A binder for this site has to solve two problems at once. Much of the surface is helical, and along it leucines and an isoleucine sit among arginines, aspartates and glutamates. Greasy side chains are needed to cover the first group, yet each charged neighbor must be given a suitable partner or at least not be opposed. The target is a RelE/ParE family toxin of a type II toxin-antitoxin system, from Actinomycetes. The binder is a nanobody, a single antibody domain that makes contact mainly through three loops, CDR1, CDR2 and CDR3. Every structure and every verdict on binding below was computed, and no experiment stands behind them.

Target sequence: MNLRLREHPRARDELRDAASWYEEEPRLGDEFLDAIDATLTHILEWPLSAPRIPGWDRSPLVRSMGVKLFPYRVMYFITDTEIVILAYSHQKRYPGYWQNRFGS

Starting nanobody sequence: DVQLQESGGGSVQAGGSLTLSCTASGLLIRLGPIGWYRQAPGKERELIATIGPFGKTNYKDSVQGRFIITRDNTGDNTKSTVTLQMNRLKPEDTAVYYCNTRPRSTKEDTWGQGTRVTVSS

Co-folded model of the target and the binder:
């Protein structure tokens, strides 16, 4: 699959905020961003491999992939041309808080 | 697929100013550091300025106070534009200027093609 990656603006802000928070401890900032990079690389290579989120039966289908060693998941959906990142969701966020992001 | 392109080089007289631009694209390029290097003929490439993803800057002593590196913090994370404002230029600033990043996926330096700056006295 040769889909273009796109991020919802609020997902972009979440990643920047999380990275900024980890940057205050530089050894964790690089490690966090390495984990995010690995997660996004996997999604780009195998976009259909991540499980669909439980209990979400609406269109479009939303998939999530955990970020190794960090309490984050990448929430995304796929169109004919794009992989759209809906959220970089901290595990303490309410489930489905990103549900208004489909019209970006 | 990391790509870097420099622009803005040219000739100026000593005391003048130039602005160099680096456009970078690649996965998470925006969240990695970007550096400016320069290389005069017959000399080693030297690092002169860096900027991190959140704006922290470092400068080589020889350019501190004269060069200003800035970074666009808007747009998606696959693109970044970094600017080097060069003021009070001296003939010894004559060099080919390169932007650089080290992508997290490869951990190897990636370079643009370079842009030539000539400062005449």
């Amino acid at each position: 699959m040769n889909l273009r990656l796109r991020e919802h603006p609020r997902a972009r802000d979440e990643l920047r905020d999380a990275a900024s928070w980890y940057e205050e401890e530089p050894r964790l900032g690089d490690e966090f961003l390495d984990a995010i990079d690995a997660t996004l690389t996997h999604i780009l290579e195998w976009p259909l491999s991540a499980p669909r989120i439980p209990g979400w039966d609406r269109s479009p289908l939303v998939r999530s992939m955990g970020v190794k060693l960090f309490p984050y998941r990448v929430m995304y959906f796929i169109t004919d041309t794009e992989i759209v990142i809906l959220a970089y969701s901290h595990q303490k966020r309410y489930p489905g808080y990103w549900q208004n992001r489909f019209g970006s | 697929d990391v790509q870097l392109q420099e622009s803005g080089g040219g000739s100026v007289q000593a005391g003048g100013s130039l602005t160099l631009s680096c456009t970078a694209s690649g996965l998470l390029i925006r969240l990695g550091p970007i550096g400016w290097y320069r290389q005069a003929p017959g000399k080693e490439r030297e690092l002169i300025a860096t900027i991190g993803p959140f704006g922290k800057t470092n400068y080589k002593d020889s350019v501190q106070g004269r060069f200003i590196i800035t970074r666009d913090n808007t747009g998606d994370n696959t693109k970044s534009t970094v600017t080097l404002q060069m003021n009070r230029l001296k003939p010894e600033d004559t060099a080919v200027y390169y932007c650089n990043t080290r992508p997290r996926s490869t951990k190897e330096d990636t370079w643009g093609q370079g842009t030539r700056v000539t400062v005449s006295s």

Residues are numbered sequentially along each chain, not by an antibody scheme. In the starting model, the binder's CDR1 placed Leu27 and Leu28 against the target's Leu40 and its neighbors, and Leu31 against Leu15 and Leu33. Arg30, also in CDR1, lay near the target's Arg16, which has the same charge. Phe54 in CDR2 covered Ala19, Ser20 and Glu23. Arg104 in CDR3 formed salt bridges with Asp30 and Asp34. From the framework, Asn73 and Gly75 offered backbone hydrogen bonds to the target's arginines, and Asn77 hydrogen-bonded to Glu7.

Where leucine 27 to asparagine and phenylalanine 54 to histidine were made in the first step, this binder's affinity was predicted to slip. The running best was kept. Leu27 had rested on the target's Leu40, Thr41 and Leu44, and Phe54 on Ala19, Ser20 and Glu23. The variant could not be placed reliably, so its new contacts are unknown. Both substitutions put more polar side chains where greasy ones had been, a likely reason for the loss, though the two cannot be separated.

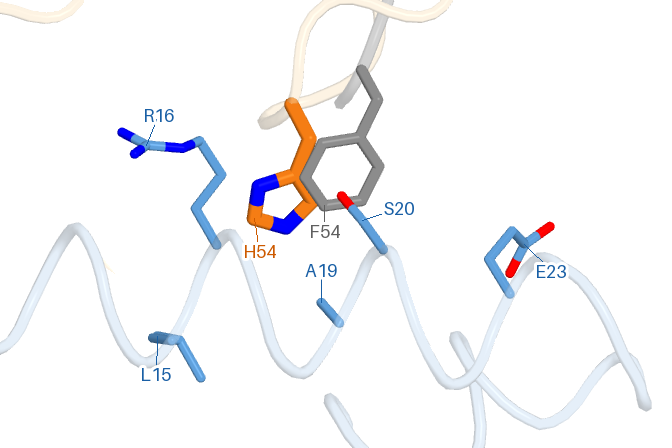
Phenylalanine 54 to histidine near the target's Ala19, Ser20 and Glu23, with the old side chain in gray, the new one in orange and the target's residues in blue. The close-ups each come from a single predicted structure, whose polar contacts are dashed; the text counts only contacts that most of the models share.

Scoring phenylalanine 54 to aspartate with serine 105 to arginine, the second step, suggested poorer binding to the target. Neither substitution was carried forward. Ser105, in CDR3, had made only slight contact with the target's Asp37, while Phe54 held its place over Ala19, Ser20 and Glu23. No dependable model of the variant emerged. Aspartate brings a negative charge close to Glu23, which may have hurt, but the arginine came with it.

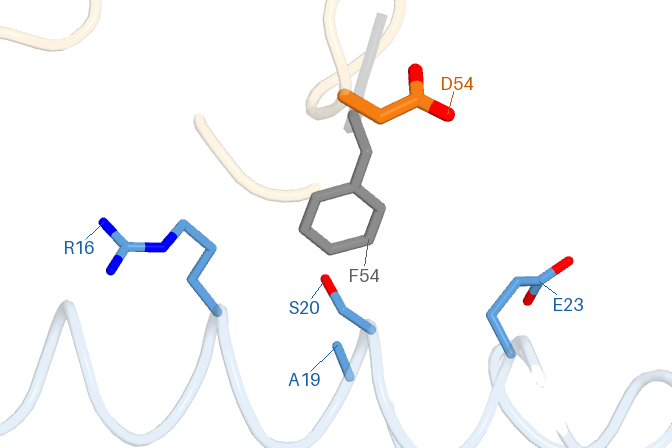
Phenylalanine 54 to aspartate, with the target's Arg16, Ala19, Ser20 and Glu23.

Consider, as the third step, leucine 28 to glutamate, phenylalanine 54 to leucine and arginine 104 to threonine. Relative to the running best, the predicted affinity of this binder for the target was lowered, and the starting design stood. Leu28 had touched the target's Ile36, Asp37 and Leu40, and Arg104 had bridged Asp30 and Asp34 while also lying against Leu33 and Asp37. The new arrangement was not resolved with confidence. Threonine has no charge with which to keep the salt bridges, which probably contributed.

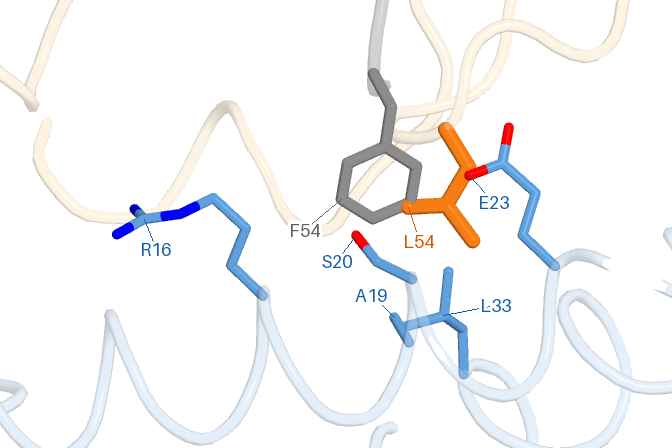
Phenylalanine 54 to leucine, with the target's Arg16, Ala19, Ser20, Glu23 and Leu33.

Where leucine 31 to isoleucine, phenylalanine 54 to isoleucine and arginine 104 to isoleucine were made in the fourth step, this binder's affinity was predicted to slip. Again the starting design remained the running best. Leu31 had met the target's Leu15 and Leu33, Phe54 had covered Ala19, Ser20 and Glu23, and Arg104 had paired with Asp30 and Asp34. The model of the variant was too uncertain to read. Isoleucine 104 cannot form those salt bridges, a plausible cause, but the other two changes may share the blame.

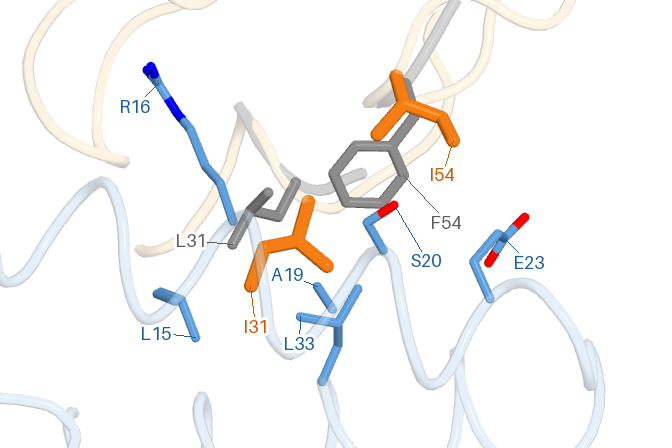
Phenylalanine 54 and leucine 31 to isoleucine, laid onto the earlier design's pose, with the target's Leu15, Ala19, Glu23 and Leu33.

Scoring arginine 30 to phenylalanine with phenylalanine 54 to isoleucine, the fifth step, suggested better binding to the target. Both substitutions were carried forward in a new running best. Arg30 had faced the like charge of the target's Arg16; Phe30 instead lay against Glu7, Arg12 and Leu15. Ile54 touched Arg16, Ala19 and Ser20, giving up Glu23. The whole pose shifted, and Leu31 exchanged Leu15 for Ile36 and Asp37. Relief of the charge clash may have helped, although the effect of each substitution was not isolated.

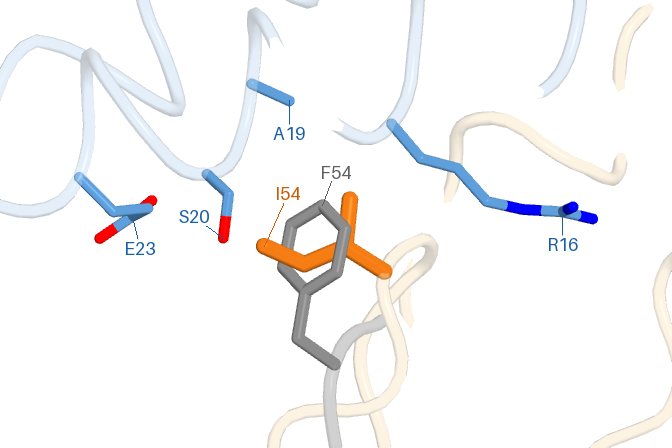
Phenylalanine 54 to isoleucine, with the target's Arg16, Ala19, Ser20 and Glu23.

Consider isoleucine 54 to glutamine with arginine 104 to tyrosine, the sixth step. Relative to the running best, the predicted affinity of this binder for the target was lowered, and by a large margin. The running best was unchanged. In it, the side chain of Arg104 also hydrogen-bonded to the backbone of the target's Asp30, besides its salt bridges with Asp30 and Asp34. No trustworthy pose was found for the pair. Tyrosine is uncharged, so the loss of those salt bridges is a reasonable suspect, alongside the polar glutamine.

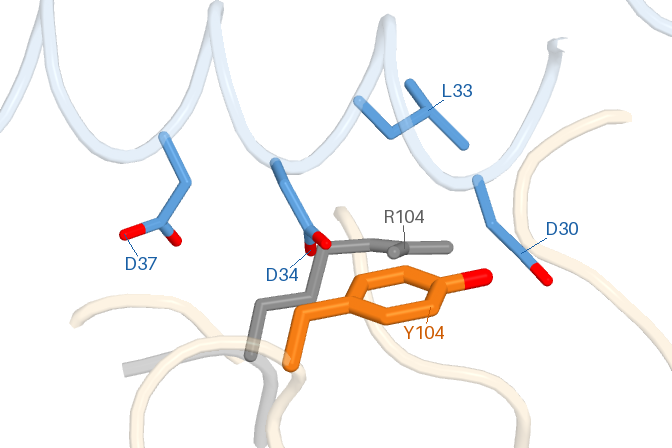
Arginine 104 to tyrosine, laid onto the earlier design's pose, with the target's Asp30, Leu33, Asp34 and Asp37.

Where isoleucine 54 to tryptophan and arginine 104 to lysine were made in the seventh step, this binder's affinity was predicted to slip badly. Neither was kept. Ile54 had rested on the target's Arg16, Ala19 and Ser20, and Arg104 had held Asp30 and Asp34. Lysine keeps the positive charge and tryptophan adds greasy surface, so the contacts lost do not readily explain the result, and the variant's own pose was not settled.

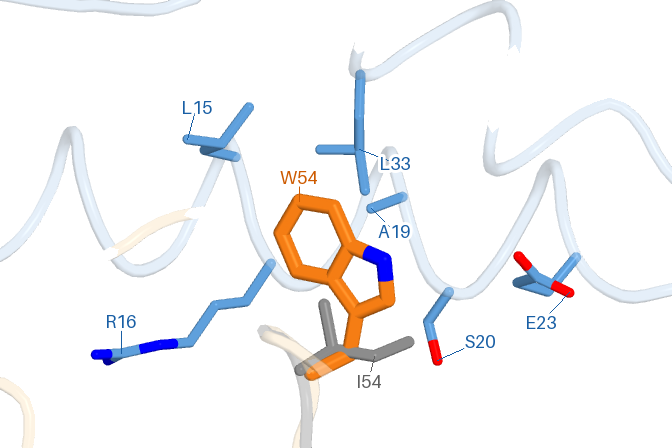
Isoleucine 54 to tryptophan, laid onto the earlier design's pose, with the target's Leu15, Arg16, Ala19 and Leu33.

Scoring glycine 52 to alanine with isoleucine 54 to tryptophan, the eighth step, suggested far better binding to the target. Both became part of the running best. Gly52, in CDR2, had made no steady contact, and Ala52 only grazed the target's Glu23. Trp54 reached Arg12, Leu15, Arg16 and Ala19, and the backbone of Gly75 gained a hydrogen bond to Arg12. The broad aromatic ring probably explains much of the gain, though alanine 52 arrived with it. Here Arg104 was intact, unlike in the previous step.

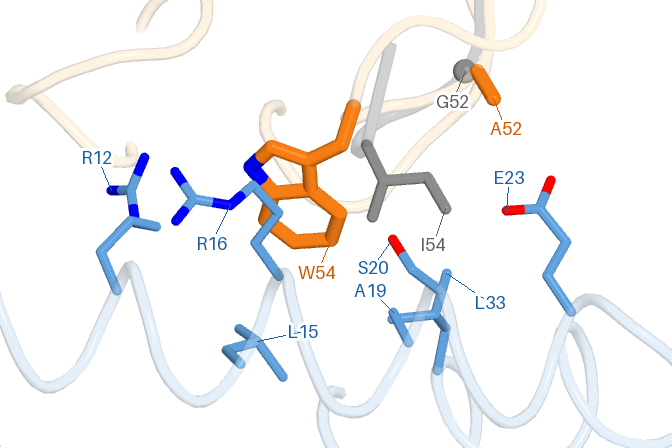
Isoleucine 54 to tryptophan and glycine 52 to alanine, with the target's Arg12, Leu15, Arg16, Ala19 and Glu23.

Consider leucine 27 to phenylalanine, leucine 28 to alanine and phenylalanine 30 to proline, the ninth step. Relative to the running best, the predicted affinity of this binder for the target was greatly lowered, so all three were dropped. Leu27 had touched the target's Leu44, and Phe30 had covered Glu7, Arg12 and Leu15; their replacements made no steady contact. Ala28 kept only faint touches to Leu5, Leu40 and Leu44. Neighboring Ile29 picked up Leu5, Glu7 and Leu40, but the Gly75 hydrogen bond to Arg12 disappeared. The loss of greasy contact across CDR1 is a likely cause.

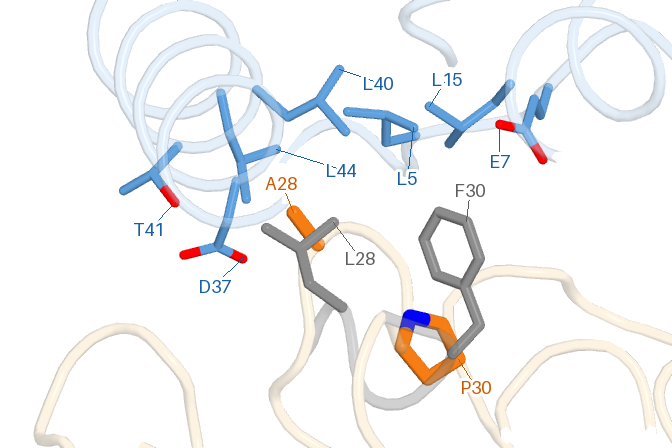
Leucine 28 to alanine and phenylalanine 30 to proline, with the target's Leu5, Glu7, Leu15, Asp37 and Leu40.

Where phenylalanine 30 to serine and arginine 104 to proline were made in the tenth step, this binder's affinity was predicted to slip by a wide margin. The running best held. Phe30 had lain on the target's Glu7, Arg12 and Leu15, and Arg104 had bridged Asp30 and Asp34. The variant's pose stayed unclear. An aromatic ring and a positive charge were both removed, and either loss could plausibly account for the drop.

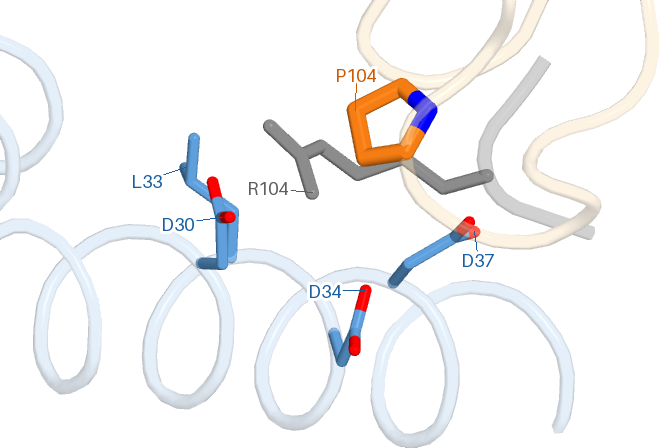
Arginine 104 to proline, with the target's Asp30, Leu33, Asp34 and Asp37.

Scoring leucine 31 to arginine with tryptophan 54 to isoleucine, the eleventh step, suggested much poorer binding to the target. Neither went forward. Leu31 had touched the target's Ile36 and Asp37, and Trp54 had spanned Arg12, Leu15, Arg16 and Ala19. How the variant would sit was left unresolved. Isoleucine is smaller than tryptophan and would be expected to cover less, but the new arginine may also have mattered.

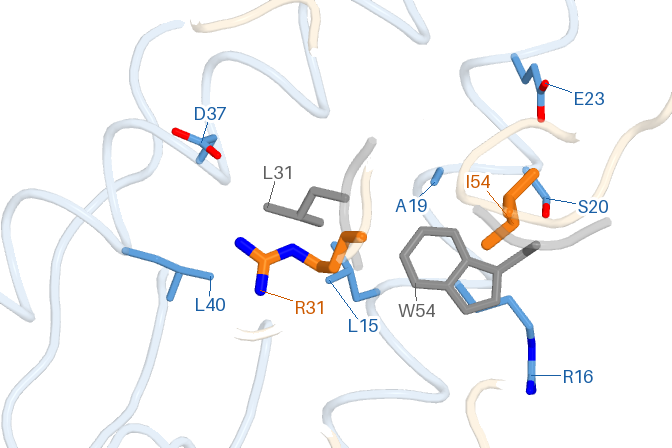
Tryptophan 54 to isoleucine and leucine 31 to arginine, laid onto the earlier design's pose, with the target's Leu15, Arg16, Ala19, Asp37 and Leu40.

Consider leucine 31 to tryptophan, lysine 56 to glutamate and arginine 104 to tyrosine, the twelfth step. Relative to the running best, the predicted affinity of this binder for the target was again lowered sharply, and none of the three was retained. Leu31 had met the target's Ile36 and Asp37, Lys56 in CDR2 had lightly touched Glu23, and Arg104 had bridged Asp30 and Asp34. No pose could be trusted. Two positive charges near acidic residues were lost, which probably counted against the variant.

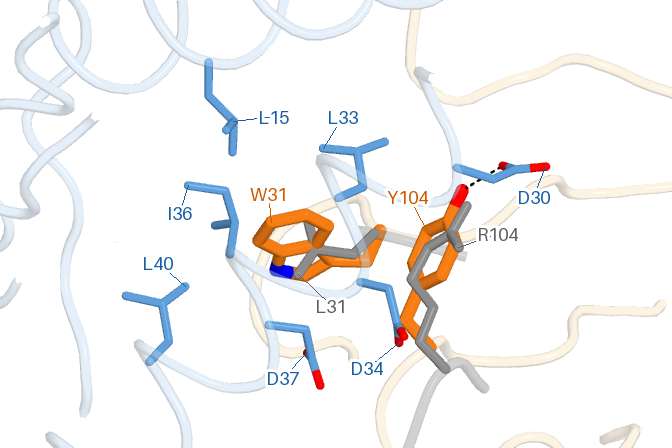
Arginine 104 to tyrosine and leucine 31 to tryptophan, with the target's Asp30, Leu33, Asp34, Ile36 and Asp37.

Where tryptophan 54 to asparagine and serine 105 to lysine were made in the thirteenth step, this binder's affinity was predicted to slip heavily. The running best was retained. Trp54 had covered the target's Arg12, Leu15, Arg16 and Ala19, whereas Ser105 had only brushed Asp37. The variant gave no clear pose. Asparagine is small and polar, a probable handicap beside Leu15 and Ala19; the part played by lysine is unknown.

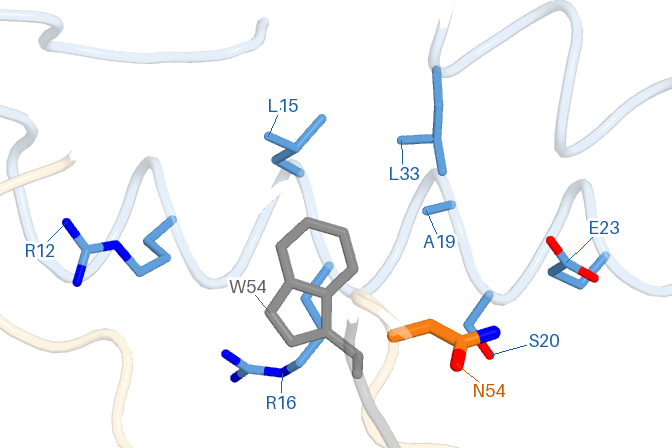
Tryptophan 54 to asparagine, with the target's Arg12, Leu15, Arg16 and Ala19.

Scoring phenylalanine 30 to isoleucine with leucine 31 to alanine, the fourteenth step, suggested far poorer binding to the target. Both were set aside. Phe30 had touched the target's Glu7, Arg12 and Leu15; Ile30 met Leu15, Arg16 and Leu33 in a shifted pose. Ala31 lost the contacts with Ile36 and Asp37. Elsewhere, Leu28 let go of Leu40, Trp54 of Leu15 and Asn77 of Leu5. Both new side chains are smaller, which may be why the surface was covered less well.

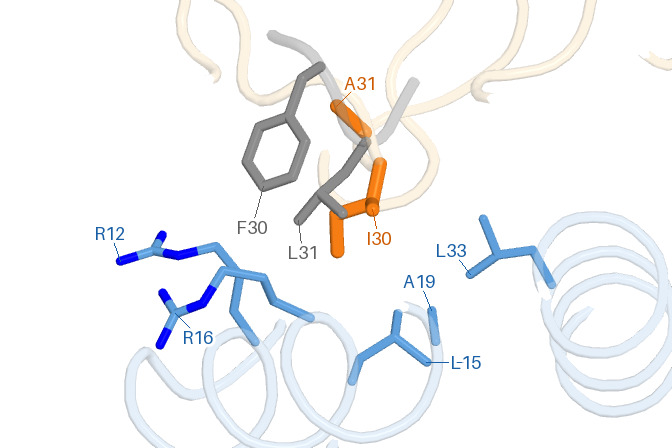
Phenylalanine 30 to isoleucine and leucine 31 to alanine, with the old binder laid onto the new pose and the target's Arg12, Leu15, Arg16 and Leu33 shown.

Consider leucine 28 to isoleucine, phenylalanine 30 to tyrosine and lysine 107 to arginine, the fifteenth step. Relative to the running best, the predicted affinity of this binder for the target was lowered by a large margin, and the earlier residues stayed. Leu28 had touched the target's Asp37 and Leu40, Phe30 had covered Glu7, Arg12 and Leu15, and Lys107 in CDR3 had formed a salt bridge with Asp34. All three exchanges are chemically mild. With no reliable pose, the contacts do not show which one mattered.

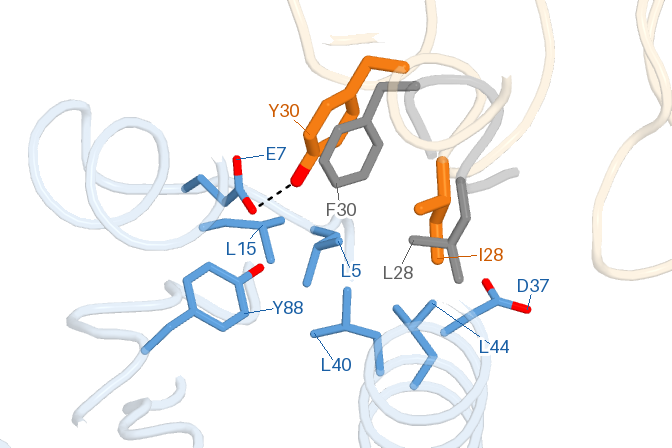
Phenylalanine 30 to tyrosine and leucine 28 to isoleucine, with the target's Leu5, Glu7, Leu15, Asp37 and Leu40.

Where isoleucine 34 to methionine, asparagine 58 to aspartate and proline 103 to arginine were made in the sixteenth step, this binder's affinity was predicted to climb. All three were carried forward. None of these positions, in CDR1, CDR2 and CDR3 respectively, made steady contact with the target before or after, and Leu28 even lost its touch on the target's Asp37. The contacts therefore leave the gain unexplained, and it cannot be assigned to any one substitution.

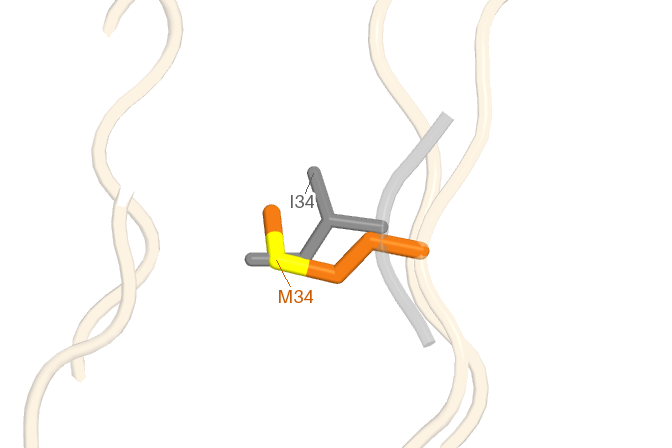
Isoleucine 34 to methionine, with no target residue close enough to be drawn.

This last variant was the best design overall, predicted to bind far better than the start. It carried phenylalanine 30, methionine 34, alanine 52, tryptophan 54, aspartate 58 and arginine 103.

Final nanobody sequence: DVQLQESGGGSVQAGGSLTLSCTASGLLIFLGPMGWYRQAPGKERELIATIAPWGKTDYKDSVQGRFIITRDNTGDNTKSTVTLQMNRLKPEDTAVYYCNTRRRSTKEDTWGQGTRVTVSS

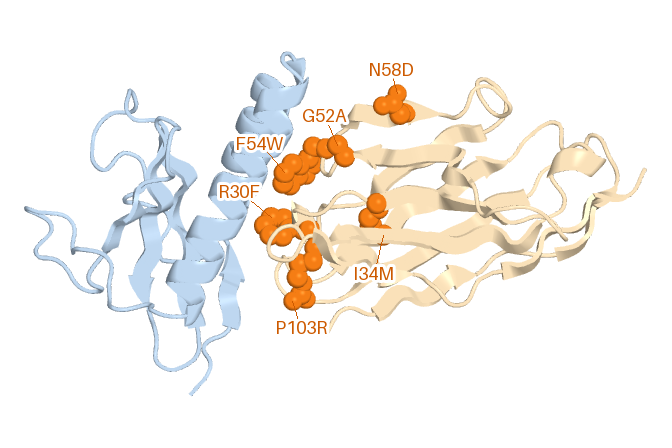
The whole final complex, with the target in pale blue, the binder in pale orange and the side chains that differ from the start as orange spheres.

Taken together, the predictions favor a binder that lays a greasy surface across the target's helices and anchors it with a positive charge at one end. At position 54 they favor a broad aromatic side chain: tryptophan, over Arg12, Leu15, Arg16 and Ala19, served best once alanine 52 was present and Arg104 was kept. Histidine, aspartate, glutamine and asparagine all appeared in weaker variants, always with other changes. At position 30 phenylalanine was favored, against Glu7, Arg12, Leu15 and Leu40. Proline, serine, isoleucine and even tyrosine coincided with large losses, though never alone.

Leucines suited positions 27, 28 and 31, where they met Leu44, Leu40 and Ile36 among others; no replacement tried there improved the prediction. Arg104 is best left alone. It paired with the target's Asp30 and Asp34, and every variant that lost it fared worse, including the one with lysine, although other substitutions always came along. The framework added hydrogen bonds from the backbones of Asn73 and Gly75 to Arg12, and from the side chain of Asn77 to the backbone of Leu5.

What the predictions advise against is polar or shrunken side chains over the greasy patch, and the loss of positive charge opposite Asp30 and Asp34. Adding positive charge at position 105, near Asp37, brought no visible benefit, but it was tried only alongside polar substitutions at position 54. The last gain, from residues that do not touch the target, is a reminder that contacts alone do not account for everything the predictions reward.